Antibody substitutions against a plasmid stabilization protein

The target is a plasmid stabilization protein from Acetobacter orientalis, possibly a single domain of it.

Target sequence: MTLRALYTLKFRPKAADAFNKLDKPKREQLAKKLQQRLLNPRVSSAQLRGDLAGLYKIKMKGIRAVYQVKDDEMILLVLVIDKRENDDVYK

Starting antibody Fv, numbered sequentially along each chain: VH: QVQLQQSGAELVRPGASVTLSCKASGYDFTSHAMHWVKQTPVHGLEWIGTIHPLLRWEAYNQKFKGKAILTAGKSSSTAYMELRSLTSEDSAVYYCTGMIGRGDYWGQGTLVTVSA VL: DVVMTQTPLSLPVSLGDQASISCRSSQSLVDEDGVTLLHWYLQKPGQSPNLLIYKVSERFSGVPDRFSGSGSGTDFTLKISRVEAEDLGVYFCSQMDPDTMTFGGGTKLEIK

Here is the predicted structure of the unmutated complex.
Amino acid sequence: MTLRALYTLKFRPKAADAFNKLDKPKREQLAKKLQQRLLNPRVSSAQLRGDLAGLYKIKMKGIRAVYQVKDDEMILLVLVIDKRENDDVYK
Amino acid sequence: QVQLQQSGAELVRPGASVTLSCKASGYDFTSHAMHWVKQTPVHGLEWIGTIHPLLRWEAYNQKFKGKAILTAGKSSSTAYMELRSLTSEDSAVYYCTGMIGRGDYWGQGTLVTVSA
Amino acid sequence: DVVMTQTPLSLPVSLGDQASISCRSSQSLVDEDGVTLLHWYLQKPGQSPNLLIYKVSERFSGVPDRFSGSGSGTDFTLKISRVEAEDLGVYFCSQMDPDTMTFGGGTKLEIK
């Protein structure tokens, strides 16, 4: 087990825009989960499969964030944040 | 390298407010959380709160809500903590601290003395 | 609220002794991802605290192998296999959660 303290948080531009458009309660909930992942980003239960294998998710009410872990650079890169407030009606 | 430089000692009167600063250098300031910690002989180390500039997120120890306000100047790479309505109970050493990459970093501490 | 209880409050030793410091939390420190963010710090006289052990048992960079951490759930231990003069000071355990951070009351390691 490597001695890793804390990853640097980065957003792709569209993910940053989506994050900044979240209402305050949702933004704070996602921020809390991101901070947990910055200390231990490789959570096996959060790993995506198929075409997204090797990436990780954070799922919460109405929102899914997808991130990439770059261990050599100590970066957690948020790739996309999908809004799902009316998911059961949509599609 | 990574350095956290805190502002100098403060001697203040009860009822006043004071703002302490923590200037960060050597890393991407906005992409990391900054924590503030109070130290007294009686209570040891007490976490005051945390700010993450990029996430626009703050969390406070309930004991310090209303007492402490955390802010950050992104362009100056400086974290700030305002302490309001000072009493003798606020006399302490205050630290800023954070983990960046594989490092653990603490400021040198700021002594605040509240005296009539 | 998580309460961190350290014992003993003062630990007098002779150089070369083994030392053991206990930290107990009021509730499990295992987070929803199965991670335990329990850390140990040493504060030497006149210095800021320095991280020794991260995530229960991981020695921080530059920390001698005479320091070891162990434990799970609510009970954690820091051991020093052979105390040296540079090890003297106050030891703190801490837990970290995105919403909170809590320190134990400290253990002063001092010469008999």

Everything said here about structures and binding comes from computational prediction rather than measurement.

Q: How does heavy-chain L55Y with light-chain L37F affect the predicted favourability of binding?

A: It goes down, so the starting design remains the parent sequence. Heavy-chain L55, in CDR-H2, rests against target L9, F19, A31 and Q35, and light-chain L37 against target L39. The variant cannot be placed reliably, so the aromatic rings' contacts are unknown.

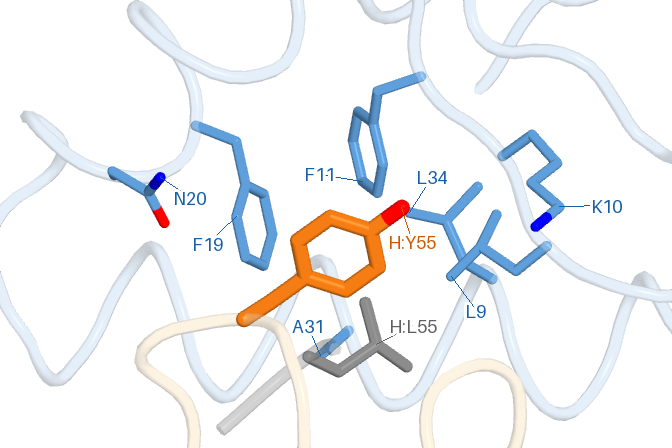
Heavy-chain L55Y near target L9, F19 and A31, with the old side chain gray, the new one orange and target residues blue. These views use one predicted model apiece and draw its polar contacts as dashes; the description keeps to bonds found in a majority of the models.

Q: Is heavy-chain M99L with light-chain D31N predicted to weaken the interaction?

A: No, it tightens greatly, and both substitutions are kept. In CDR-H3, leucine retains methionine's contact with target L6 but leaves A5. The new CDR-L1 asparagine grazes target Q36, while light-chain K55 and D97 gain hydrogen bonds to the target's L39 backbone and Q36. These bonds may outweigh contacts lost elsewhere, but neither substitution is tested alone.

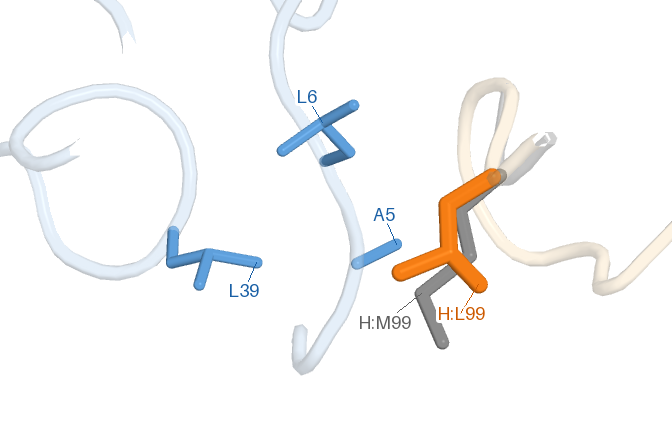
Heavy-chain M99L with target A5, L6 and L39.

Q: Should heavy-chain S31G be considered a predicted downgrade from the parent sequence?

A: No, it is an upgrade and is carried forward. The CDR-H1 serine donates a hydrogen bond to the backbone of target L9, whereas glycine pairs with it backbone to backbone. Heavy-chain D28 and H52 also gain contact with target T8 and L9, respectively. Removing the side chain probably lets the loop settle against this strand.

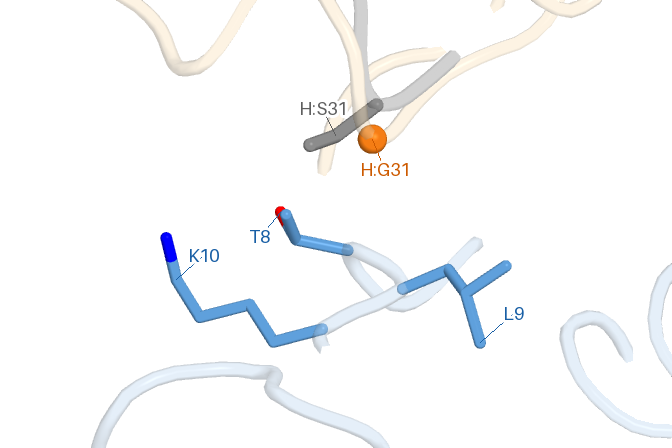
Heavy-chain S31G beside target T8, L9 and K10.

Q: What does heavy-chain L55N do to the computed favourability of binding?

A: It falls sharply, and the parent sequence stays. Leucine occupies a largely hydrophobic patch formed by target L9, F11, F19, A31 and Q35; with asparagine, no dependable binding arrangement emerges. The two are similar in size, so the likely problem is a polar amide among nonpolar neighbours.

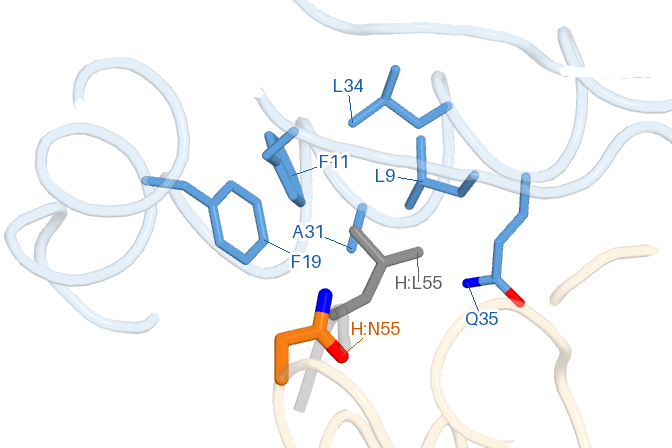
Heavy-chain L55N laid onto the earlier pose, among target L9, F11, F19 and A31.

Q: Does heavy-chain H52F with light-chain L37V weaken the modelled interaction?

A: No, it tightens, and both join the parent sequence. In CDR-H2, phenylalanine keeps histidine's contacts with target L9 and Q35 and also reaches L38. The light-chain valine, like the leucine before it, only brushes target L39. A nonpolar ring between target leucines is a plausible explanation, though its effect is not isolated.

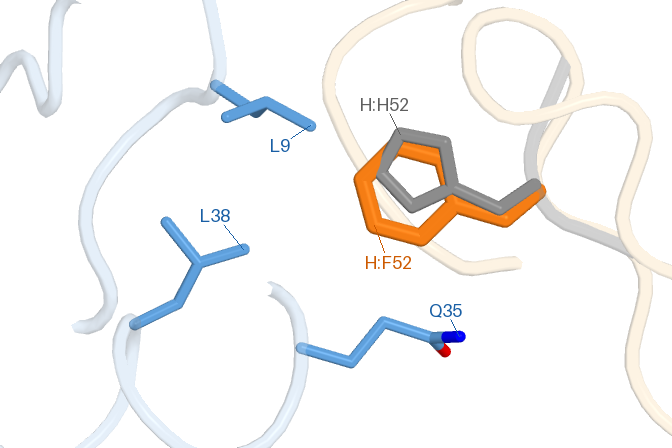
Heavy-chain H52F with target L9, Q35 and L38.

Q: Is heavy-chain H32E with light-chain R59S expected to be a downgrade?

A: No, it is essentially a lateral move and is not kept. The CDR-H1 glutamate preserves histidine's hydrogen bond to target T8 and adds a salt bridge to R4. However, heavy-chain L99 and G101 lose their hold on target L6, perhaps cancelling the gain. Light-chain position 59 makes no lasting contact either way.

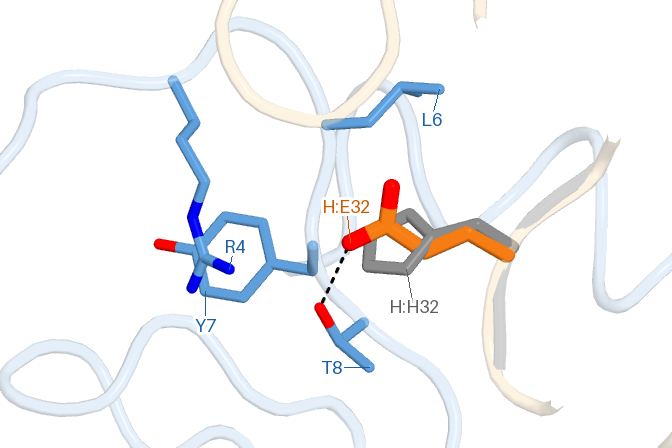
Heavy-chain H32E near target R4, L6 and T8.

Q: How is the predicted favourability of binding affected by heavy-chain R102Y with light-chain E32D?

A: It is about the same, so the parent sequence stands. In CDR-H3, tyrosine adds target L3 and A5 to arginine's contact with M74. In CDR-L1, the shorter aspartate gives up the salt bridge to target K33 and lies against Q36. Gain and loss may balance.

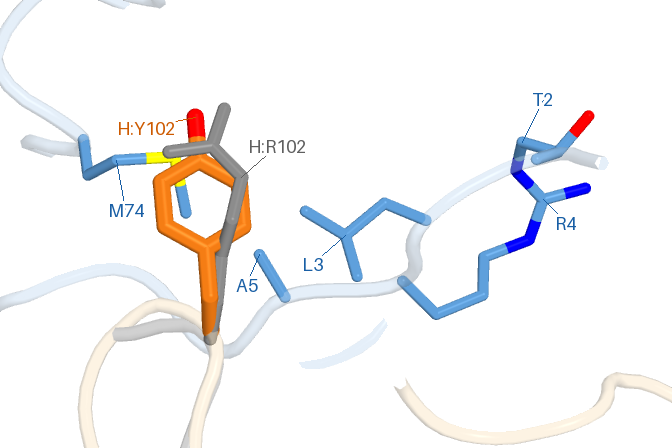
Heavy-chain R102Y near target L3, A5 and M74.

Q: Is heavy-chain F52L/L54I predicted to weaken the interaction?

A: Yes, severely, and it is dropped. Leucine at heavy-chain 52 touches target Q35 but no longer L9 or L38. Isoleucine at heavy-chain 54 keeps target L9 and F11 and adds K10, while heavy-chain R56 and W57 lose some helix contacts. Hydrophobicity alone seems insufficient here; shape probably matters too.

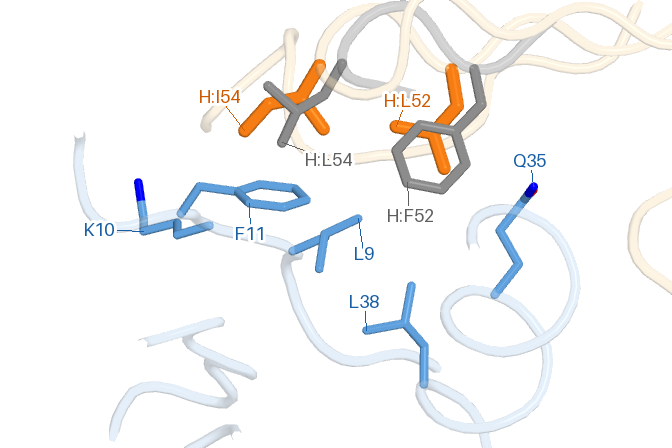
Heavy-chain F52L/L54I with target L9, F11, Q35 and L38.

Q: Should heavy-chain G101S/R102K count as a predicted downgrade?

A: No, it is a sideways step and is not adopted. Serine keeps glycine's backbone hydrogen bond to target L6 and touches M74, which lysine, unlike arginine, does not steadily reach. A bond between backbones can survive a side-chain change, which may explain the tolerance.

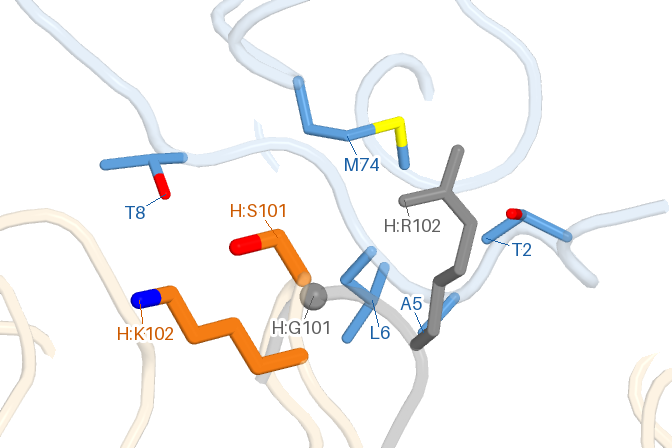
Heavy-chain G101S/R102K near target L6 and M74.

Q: How does heavy-chain W57K with light-chain E58Q affect the computed favourability of binding?

A: It goes down, and the parent sequence stays. The CDR-H2 tryptophan covers target E28, A31, K32 and Q35 along a helix. Lysine hydrogen-bonds to target Q35 but leaves E28, and the light-chain glutamine merely skims target L3 and R4. Hydrogen bonds to target N20 and Q36 also disappear. Trading a broad ring for a positive charge beside target K32 may be costly.

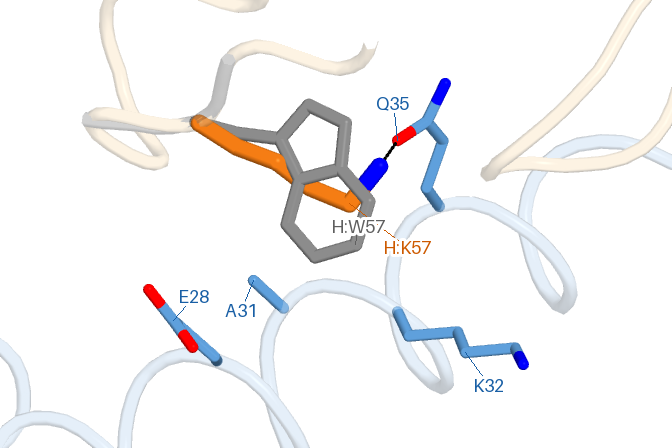
Heavy-chain W57K against target E28, A31, K32 and Q35.

Q: Does heavy-chain L54F/L55V weaken the modelled interaction?

A: Yes, greatly, so neither is kept. The binder shifts: both residues leave target L9 and meet A16, and valine also loses A31 and Q35. The CDR-H1 hydrogen bonds to target T8 and L9 break. The shorter, branched valine may fill leucine's place poorly, although the bulkier phenylalanine could contribute.

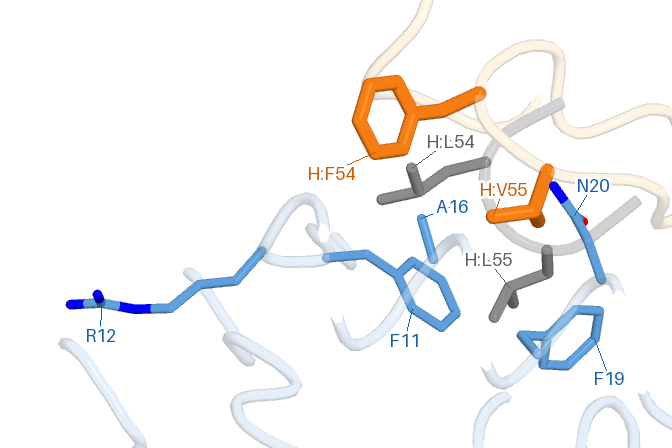
Heavy-chain L54F/L55V near target F11, A16 and F19, with the old binder laid onto the new pose.

Q: Is heavy-chain G31S/L55F expected to be a downgrade?

A: Yes, a large one, and it is set aside. Serine undoes the backbone pairing with target L9, reversing an earlier gain. Phenylalanine keeps leucine's partners and adds target L34, but heavy-chain F52 loses target L38 and heavy-chain L54 loses target L9. The ring may displace its neighbours, so extra contact need not mean a better fit.

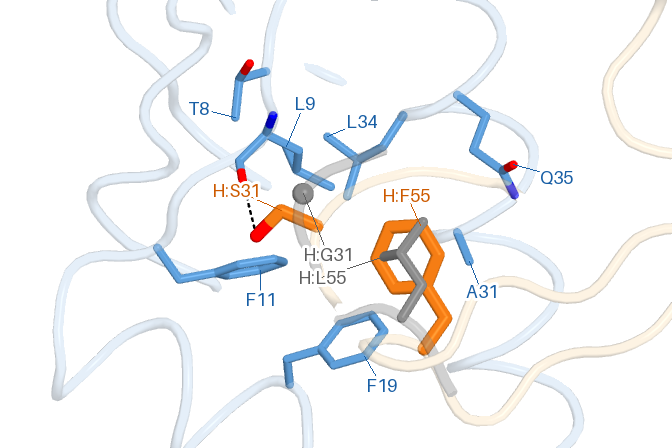
Heavy-chain G31S/L55F with target L9, F11, F19 and L34.

Q: What does light-chain D99E do to the predicted favourability of binding?

A: It is essentially unaffected, and the parent sequence keeps aspartate. Either acid in CDR-L3 forms a salt bridge with target K32, suggesting that the flexible lysine accommodates both lengths. Nearby, light-chain E32 gains contact with target Q36 as light-chain D97 loses its hydrogen bond there.

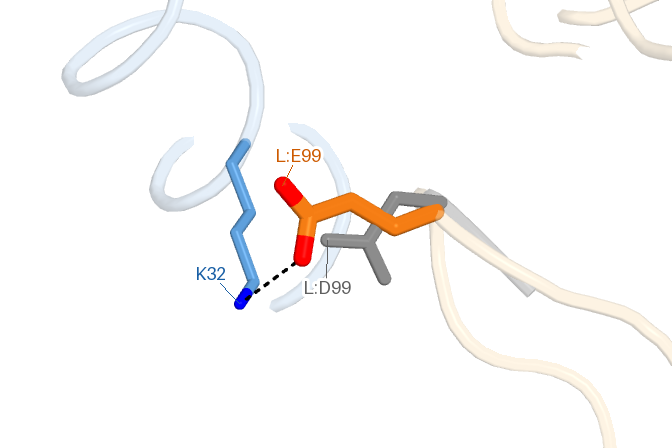
Light-chain D99E beside target K32.

Q: Is heavy-chain H32Y/L99K predicted to weaken the interaction?

A: Yes, substantially, and both are discarded. Tyrosine still touches target T8 but lacks histidine's hydrogen bond, while lysine puts a charged side chain against nonpolar target L6. The binder shifts, and heavy-chain G31 loses its pairing with target L9. Either substitution could be responsible.

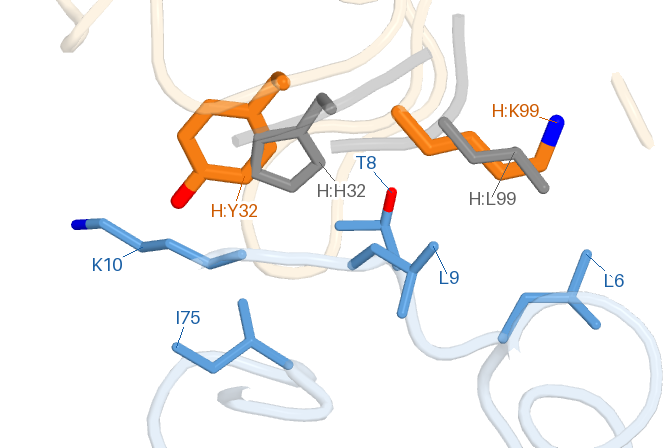
Heavy-chain H32Y/L99K near target L6, T8 and L9, with the old binder laid onto the new pose.

Q: Should heavy-chain L55V/L99Y be considered a predicted downgrade?

A: Yes, a large one, and it is not kept. Tyrosine extends leucine's contact with target L6 to Y7 and T8 and hydrogen-bonds to the L6 backbone. Yet the binder shifts, with valine again leaving target L9, A31 and Q35 for A16. The repetition casts suspicion on valine without clearing tyrosine.

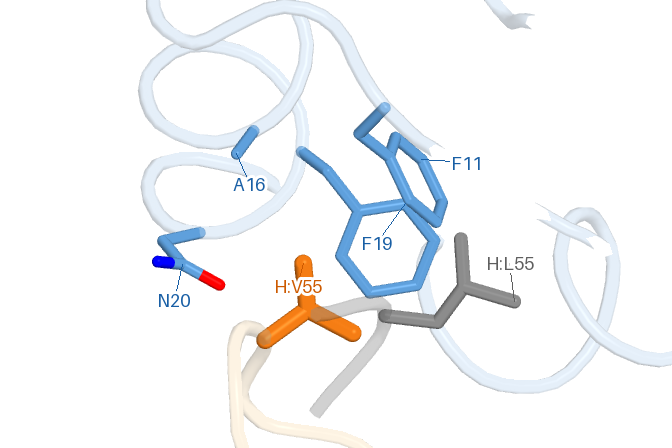
Heavy-chain L55V near target F11, A16 and F19, with the old binder laid onto the new pose.

The best design carries heavy-chain S31G/H52F/M99L and light-chain D31N/L37V. It is predicted to bind far better than the start, with a confidently modelled interface.

Final sequence: VH: QVQLQQSGAELVRPGASVTLSCKASGYDFTGHAMHWVKQTPVHGLEWIGTIFPLLRWEAYNQKFKGKAILTAGKSSSTAYMELRSLTSEDSAVYYCTGLIGRGDYWGQGTLVTVSA VL: DVVMTQTPLSLPVSLGDQASISCRSSQSLVNEDGVTVLHWYLQKPGQSPNLLIYKVSERFSGVPDRFSGSGSGTDFTLKISRVEAEDLGVYFCSQMDPDTMTFGGGTKLEIK

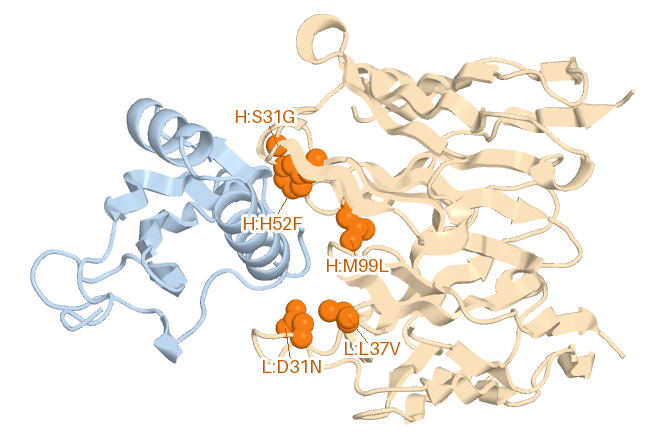
The final complex, with the target pale blue, the binder pale orange and side chains that differ from the start as orange spheres.

The predictions favour a fitted hydrophobic centre in heavy-chain CDR-H2: leucines at 54 and 55 against target L9 and F11, phenylalanine at 52 reaching target L38, and tryptophan at 57 along the helix. Beside it, they favour heavy-chain glycine 31 for backbone pairing with target L9, a hydrogen-bonding side chain at heavy-chain 32 for target T8, and leucine at heavy-chain 99 against target L6. Around the rim, acidic residues meet target K10, K32, K33 and R37, and the best design has a neutral asparagine at light-chain 31.

Heavy-chain 101 and 102 and light-chain 99 appear more forgiving. The predictions argue against changes that pull CDR-H1 off the target strand, and against replacing heavy-chain L55: every variant with a polar, smaller or aromatic residue there fares worse, although only asparagine is tested alone.